A nanobody against a clostridial YbjN domain-containing protein

A glycine lies at the center of this site, a helix position with no side chain among leucines, isoleucines and valines, with mostly acidic residues around the edge. The target is a YbjN domain-containing protein from Clostridia, possibly a single domain of it.

Target sequence: MAEHWEAGFLGFLEVVLREISSDTQLDLGDQEDDQPVLRCILPVLRGGQVELPMEITVEHLKEGSSQLQIYCLLFDSIPPAAVPEVEKIIMRLNEFITLGHFGIYYRSRQIFFNHAYTVETETNSEGVLKNIGVTLDIIMETVDNAYDLLQKAVDMEITCAEAVEKNLVLVQ

Starting nanobody: DVQLQASGGGSVQAGGSLRLSCVASQNLSDAFFAGWYRQVPGSQRERVALILGKRIFYAGSVEGRFTISRDNAKNSIYLQMNNLKPEDSAVYYCRAVWEDSYWGQGTQVTVSS

A model of the two together, with the target as the first chain:
């Protein structure tokens, strides 16, 4: 039963992320097969005016190796009519994002941002924490930079073609 | 043997300013975050200002009046406190997080009306 580095790491991360969150919840689960999840709500979009729900998990892969996953929810239950242009805009945004990606969960019509990467767990706990700090900074900046455009697309106020014309997405 | 040394506290009248400094014995550019907290007797320490990467977070009660900054070359963080109020009176502690959380010894700030 592996267990203890991943849960311990999320426990420490929860303590430090509580300092910048409006809400945090660490769900360790009671069963052997429950995966621990750290949930937090970060007031980091539009200068703190818009909150970003985030989930962080750590999955054991093998001795000395785990996978960190960071999931952000941007929009929930978007209008079905907005989906085609949102898809196009997401593809444009992802073309130039070097870390993580935007996507759509179609059943719930949620727009999300997701990133996952592997970490070494036995030799450098300080390095793992520093790395997730840098990673979170990049994610928050990436999501913040795209938020207004995605909001306009969700509201059907802009098409992908218009976003390209107005230089609101990067082009080659 | 990590050390954080806070300084710059003192007494001022309401409306005044103070600048706190904290020097770390370990490289702050490697820290997960660093920041300032304050505590009045009988209460828990509360977050005042915090730097994580490029992002800065302030307690609502100090936003617009306090400014946190970091100088990696001097391995220091600062808290510029303007328009001080009596309720800002507290012991101010710096904190930095690497593999664990470390605290400075604190510096007293007293604001008289």
């Amino acid at each position: 039963m592996a267990e203890h580095w991943e849960a311990g790491f999320l426990g420490f991360l929860e303590v430090v992320l509580r300092e910048i969150s409006s809400d945090t919840q660490l769900d360790l689960g009671d069963q052997e097969d429950d995966q621990p999840v750290l949930r937090c709500i970060l007031p980091v979009l539009r200068g703190g005016q818009v909150e970003l729900p985030m989930e962080i998990t750590v999955e054991h892969l093998k001795e000395g190796s785990s996978q960190l996953q960071i999931y952000c929810l941007l929009f929930d239950s978007i209008p079905p009519a907005a989906v085609p242009e949102v898809e196009k805009i997401i593809m444009r945004l992802n073309e130039f994002i070097t870390l993580g990606h935007f996507g759509i969960y179609y059943r719930s019509r949620q727009i999300f941002f997701n990133h996952a990467y592997t970490v070494e767990t036995e030799t450098n706990s300080e390095g793992v924490l520093k790395n997730i700090g840098v990673t979170l900074d990049i994610i928050m900046e990436t999501v913040d930079n795209a938020y207004d455009l995605l909001q306009k697309a969700v509201d059907m106020e802009i098409t992908c073609a218009e976003a390209v014309e107005k230089n609101l997405v990067l082009v080659q | 043997d990590v050390q954080l040394q806070a300084s710059g506290g003192g007494s001022v009248q309401a409306g005044g300013s103070l600048r706190l400094s904290c020097v770390a014995s370990q490289n702050l550019s490697d820290a997960f975050f660093a920041g300032w907290y304050r505590q009045v007797p009988g209460s828990q320490r509360e977050r005042v200002a915090l730097i994580l990467g490029k992002r800065i977070f302030y307690a609502g009660s100090v936003e617009g009046r306090f400014t946190i900054s970091r100088d990696n070359a001097k391995n220091s963080i600062y808290l510029q406190m303007n328009n001080l109020k009596p309720e800002d009176s507290a012991v101010y502690y710096c904190r930095a997080v690497w593999e664990d959380s470390y605290w400075g010894q604190g510096t007293q700030v007293t604001v008289s009306s």

All structures here are predicted, and each effect on binding is computed from them rather than measured. Numbering is sequential along each chain, not by an antibody scheme. Substitutions are always in the binder, and the residues they contact are the target's. Each variant is built on and compared with the working design, the best so far.

The first variant makes Leu52Thr and Arg55Thr in CDR2. Leu52 grazes Ile20, Gly133, Asp137 and Met140, while Arg55 rests on Met140, hydrogen-bonds to the Val44 and Met140 backbones and forms a salt bridge with Asp144. The variant ranks far lower. It has no reliable pose. Threonine lacks arginine's reach and charge, but either substitution could be responsible.

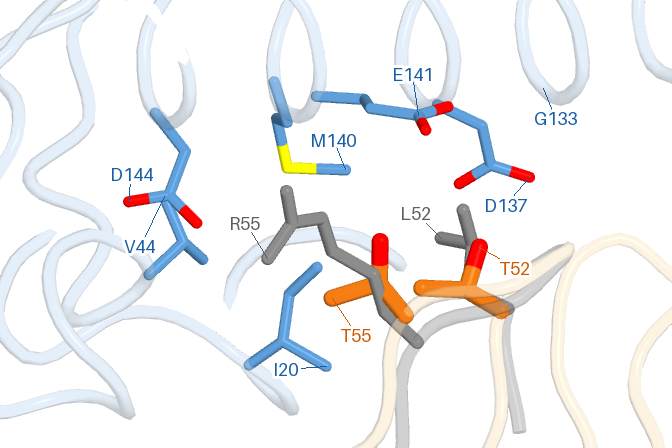
Arg55Thr and Leu52Thr near target Ile20, Val44, Met140 and Asp144, with old side chains gray, new ones orange and target residues blue. Only one of the repeated predictions is pictured each time, with dashes for its possible hydrogen bonds; the discussion ignores those that don't recur across predictions.

Glu99Leu replaces a CDR3 glutamate that lies against the like-charged Glu126. Predicted affinity is lower. Removing a repulsion might seem helpful, and with the binder's placement uncertain, no contacts explain the result.

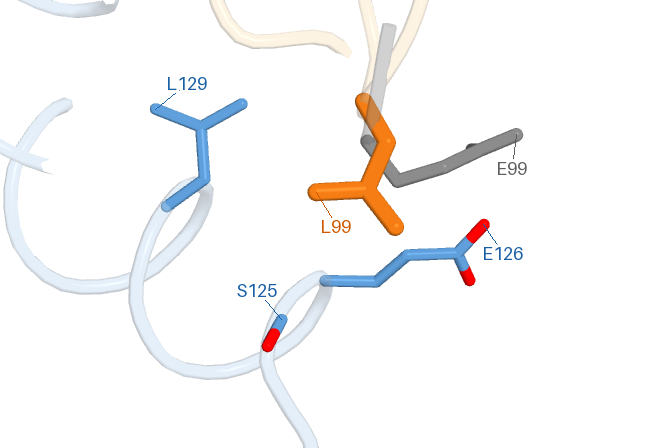
Glu99Leu beside target Ser125, Glu126 and Leu129.

Asp30Arg reverses the charge of a CDR1 residue that leans on Lys130 and forms a salt bridge with it. This is a much poorer predicted binder. No dependable complex emerges, plausibly because an attractive pair becomes two neighboring positive charges.

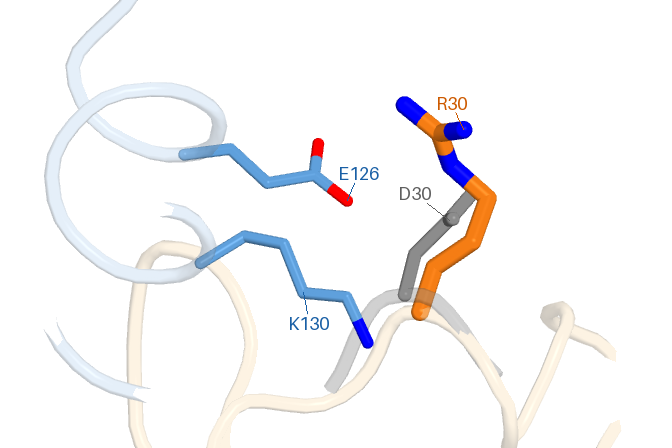
Asp30Arg with target Glu126 and Lys130.

Ser101Tyr enlarges a CDR3 residue that only brushes Phe12. The variant ranks lower. Its pose is unresolved, so crowding by the new ring is only a guess.

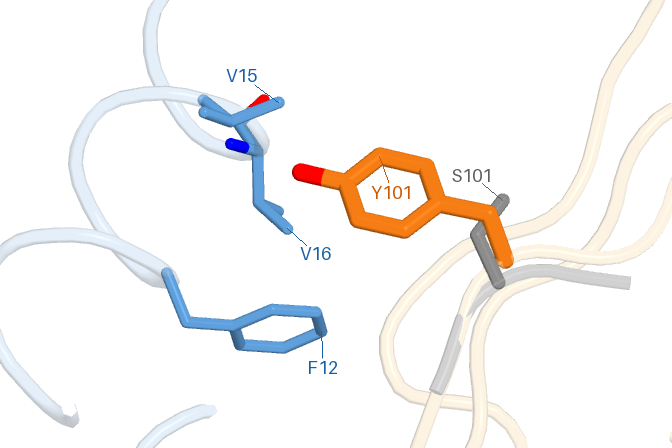
Ser101Tyr near target Phe12, Val15 and Val16.

Gln26Arg in CDR1 and Trp98Arg in CDR3 alter two partners of Glu126, which hydrogen-bonds with the glutamine and lies against the tryptophan. Weaker binding is expected. The binder cannot be placed with confidence, suggesting that positive charge near Glu126 is not enough by itself.

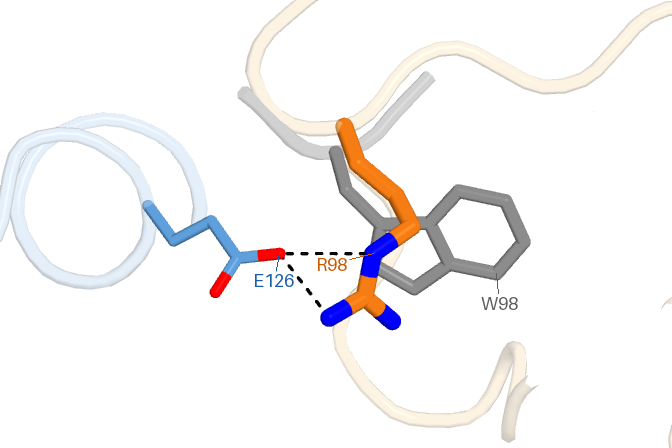
Trp98Arg beside target Glu126.

Asp30Gly removes the side chain paired with Lys130, and Phe57Met replaces a CDR2 ring resting on Ile20 and Val44. Predicted affinity is far lower. There is no trustworthy pose, and the cost may come from the missing charge, a looser loop or the missing ring.

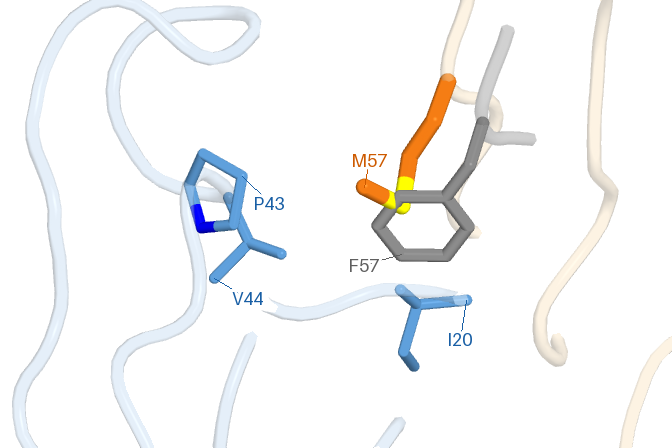
Phe57Met near target Ile20, Pro43 and Val44.

Arg95Tyr and Asp100Ser are made in CDR3, still on the starting sequence. Arg95 forms a salt bridge with Glu19, and Asp100 grazes Phe12. The variant ranks higher and becomes the working design. Tyr95 lightly touches Val16, Ser100 still grazes Phe12, and the binder's Phe33 gains contact with Ile20. Closer nonpolar packing may outweigh the lost salt bridge, though the credit cannot be divided between the substitutions.

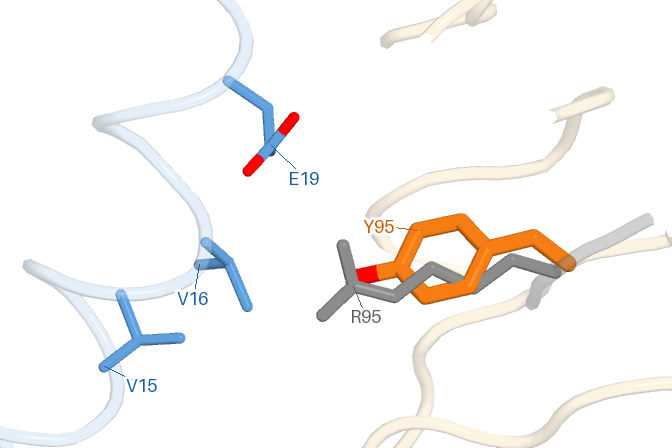
Arg95Tyr with target Val15, Val16 and Glu19.

Asp30Asn and Glu99Ala neutralize the acid paired with Lys130 and the acid beside Glu126. The result is a poorer predicted binder. Asn30 stays against Lys130 with a hydrogen bond, Ala99 still meets Glu126, and the binder's Phe33 gains contact with Glu19. Giving up the salt bridge or shortening residue 99 could account for the loss.

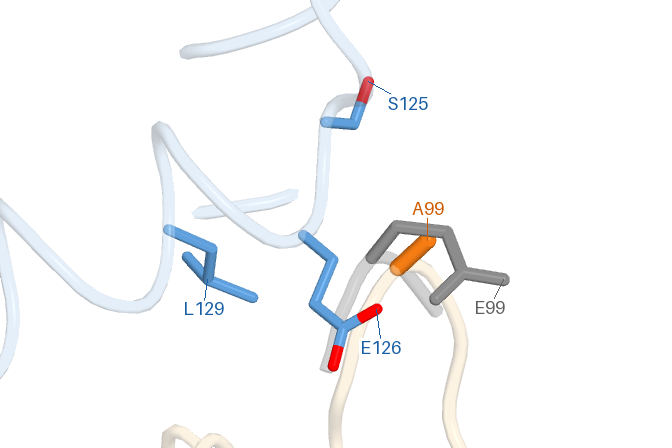
Glu99Ala beside target Ser125, Glu126 and Leu129.

Phe32Leu comes with Ser100Asp, which restores the acid at the light Phe12 contact. Phe32, in CDR1, sits between helices among Leu13, Val16, Leu17, Leu129, Ile132, Gly133 and Leu136. This pair ranks lower. Leu32 only skims Leu13, Val16 and Gly133, Asp100 grazes Phe12, and the binder's Trp98 leaves Glu126. Leucine probably underfills the hollow over Gly133, although the restored acid may contribute.

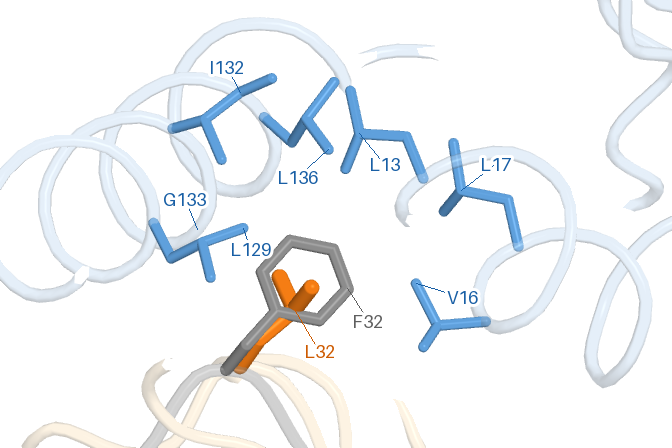
Phe32Leu among target Leu13, Val16, Leu17, Leu129, Ile132, Gly133 and Leu136.

Gly53Ser adds a small side chain where CDR2 scarcely reaches Asp137. Predicted affinity is higher, and the substitution is kept. Ser53 settles against Asp137, and the backbone of the binder's Arg55 gains a hydrogen bond to the same aspartate. Serine likely fills a gap and steadies the loop.

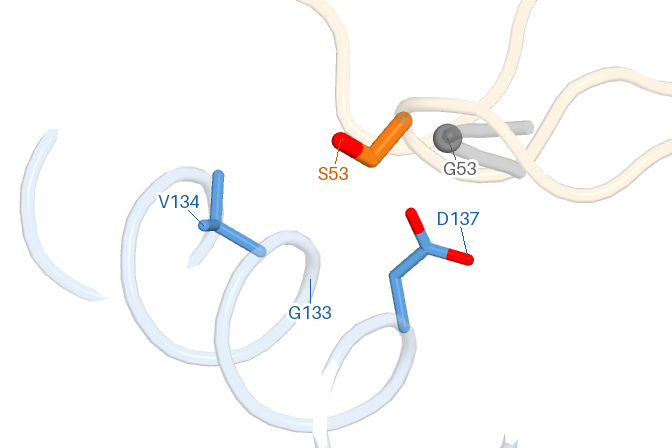
Gly53Ser near target Gly133, Val134 and Asp137.

Asp30Arg and Phe32Val change both the partner of Lys130 and the ring in the hydrophobic hollow. The variant is expected to be a much weaker binder. Arg30 finds a salt bridge with Glu126, but Val32 retains only Leu129, and the binder's Val97 loses Val16. The emptied hollow seems the likelier cause, though Asp30Arg has also been costly alone.

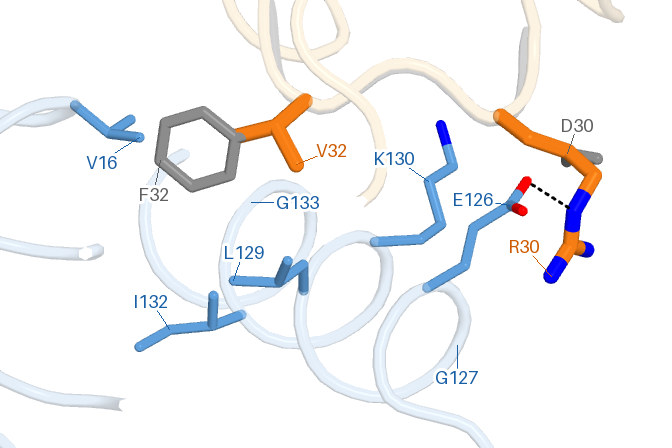
Phe32Val and Asp30Arg with target Val16, Glu126, Leu129, Lys130 and Gly133.

Asp30Arg is next paired with Lys54Glu in CDR2. Asp30 holds Lys130, while Lys54 hydrogen-bonds to Asp137 through its backbone. This is a better predicted binder, and both substitutions carry forward. Arg30 pairs with Glu126, and Glu54 keeps the backbone bond. Elsewhere in the binder, the Ser29 backbone hydrogen-bonds to Lys130, while Ser53 gains a hydrogen bond and Arg55 a salt bridge with Asp137. In exchange, Leu52 leaves Met140, and Arg55 loses its backbone-mediated bonds with Val44 and Asp137. Since Asp30Arg alone ranks far lower on the starting sequence, its effect appears to depend on Glu54, the earlier substitutions or both.

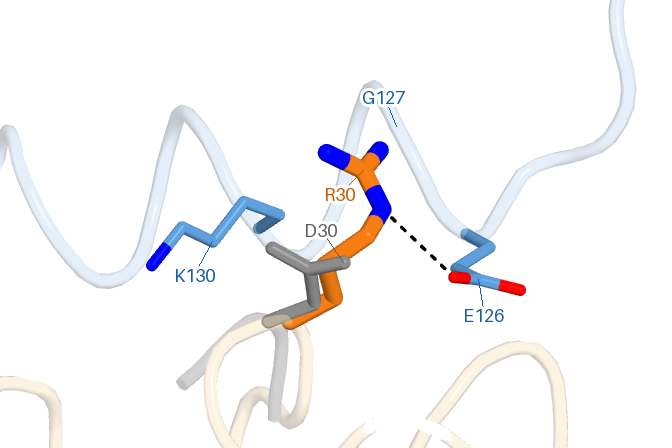
Asp30Arg with target Glu126, Gly127 and Lys130.

Tyr95Arg restores arginine where tyrosine brushes Val16, and Trp98Tyr shrinks the ring lying on Glu126. The variant ranks far lower. Arg95 regains the Glu19 salt bridge and Tyr98 stays on Glu126, but the binder's Phe32 loses Leu17 and its Phe33 loses Ile20. That last contact arrives and departs with Tyr95, hinting that arginine here hinders CDR1 packing, though neither comparison isolates it.

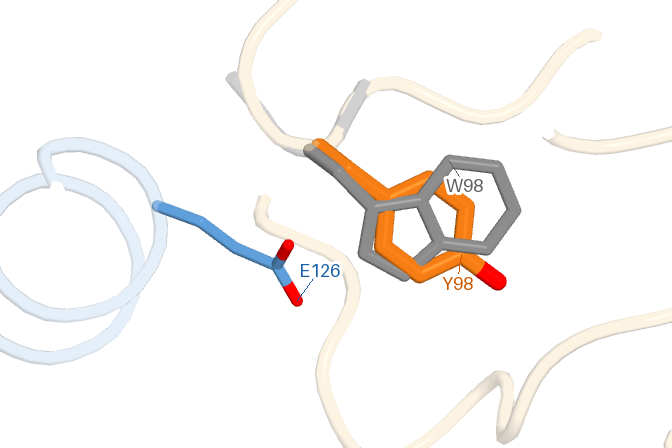
Trp98Tyr beside target Glu126.

Phe33Tyr adds a hydroxyl to a CDR1 ring covering Val16, Glu19 and Ile20. With it, Arg55Ser shortens a residue that bridges Asp137 and Glu141 and rests on Met140. Predicted affinity falls sharply. No reliable pose is found; a buried hydroxyl and lost salt bridges are both plausible causes.

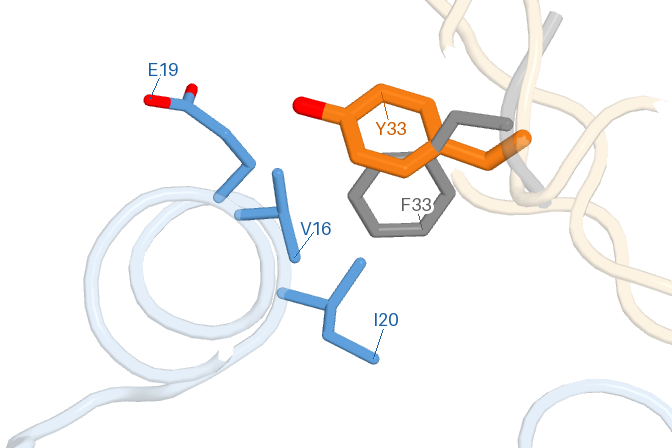
Phe33Tyr, laid onto the earlier design's pose, with target Val16, Glu19 and Ile20.

Phe32Val and Trp98Tyr reduce the side chains in the hollow and on Glu126, respectively. Much weaker binding is expected. Val32 reaches only Leu129 and Lys130, while Tyr98 keeps Glu126. As with the other small replacements for Phe32, poor filling is the likely reason, though each comes with a second substitution.

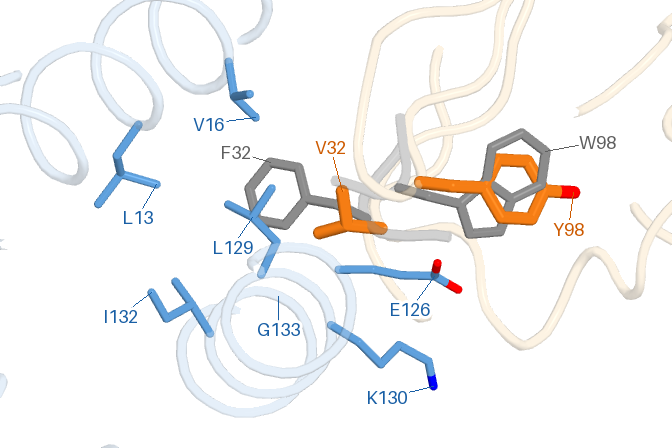
Phe32Val and Trp98Tyr with target Leu13, Val16, Glu126, Leu129 and Lys130.

Trp98Tyr and Glu99Leu change adjacent residues that both lie against Glu126. The pair ranks lower. Tyr98 only grazes Phe12, Glu126 and Leu129, Leu99 rests on Ser125 and Glu126, and the binder's Val97 loses Val16. CDR3 seems to sit less snugly.

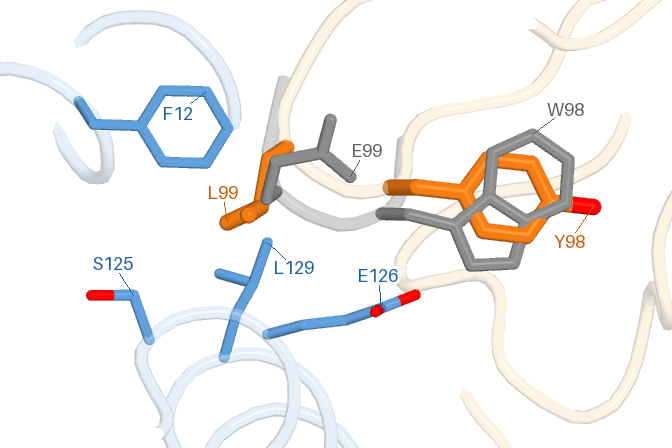
Glu99Leu and Trp98Tyr near target Phe12, Ser125, Glu126 and Leu129.

Glu99Leu alone removes the acid beside Glu126 from the working design. It gives a poorer predicted binder. Leu99 contacts Ser125 and Glu126, but the binder's Arg30 loses its salt bridge with Glu126, and small gains in CDR2 do not compensate. A polar residue may suit this edge better, which would also fit the earlier losses without Arg30.

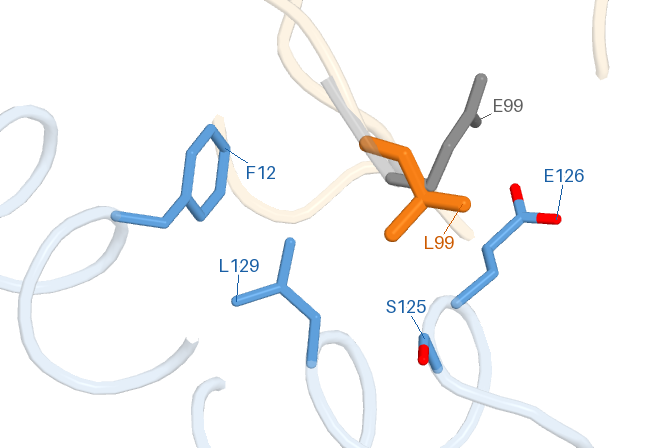
Glu99Leu near target Phe12, Ser125, Glu126 and Leu129.

The best design overall carries Asp30Arg, Gly53Ser, Lys54Glu, Arg95Tyr and Asp100Ser. It ranks far higher than the start, and its interface is predicted with confidence.

Final nanobody: DVQLQASGGGSVQAGGSLRLSCVASQNLSRAFFAGWYRQVPGSQRERVALILSERIFYAGSVEGRFTISRDNAKNSIYLQMNNLKPEDSAVYYCYAVWESSYWGQGTQVTVSS

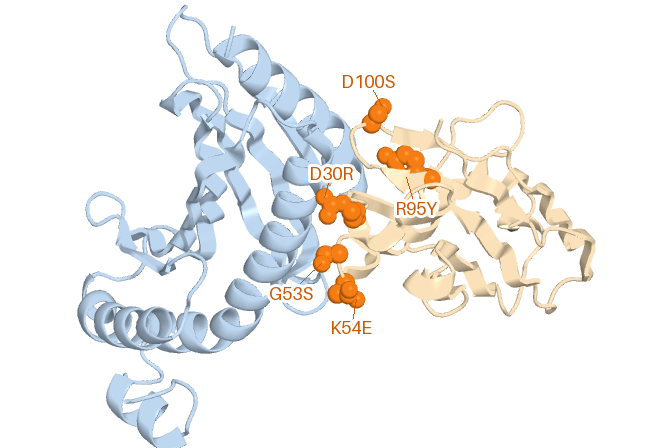
The final complex, with the target pale blue, the binder pale orange and side chains that differ from the start as orange spheres.

The predictions favor a binder with an aromatic core. Phe32 fills the hollow over the target's Gly133, supported by Phe33 on Val16 and Ile20, Phe57 on Ile20 and Val44, and Val97 on Phe12 and Val16. Framework Tyr37 and Arg47 hydrogen-bond to the target's Glu19, and neutral Tyr95 with Ser100 is preferred to the original charged pair, even at the cost of a salt bridge.

At the acidic edge, the predictions favor a small hydrogen-bonding residue at binder position 53 against Asp137, and arginine at 55 reaching Asp137 and Glu141. Arg30 facing Glu126 is favored only alongside Glu54 and the other retained substitutions. They disfavor variants with a smaller aliphatic residue at 32, a short side chain at 55, tyrosine at 101, or the tested replacements for Trp98 and Glu99, even though Glu99 sits beside a like charge.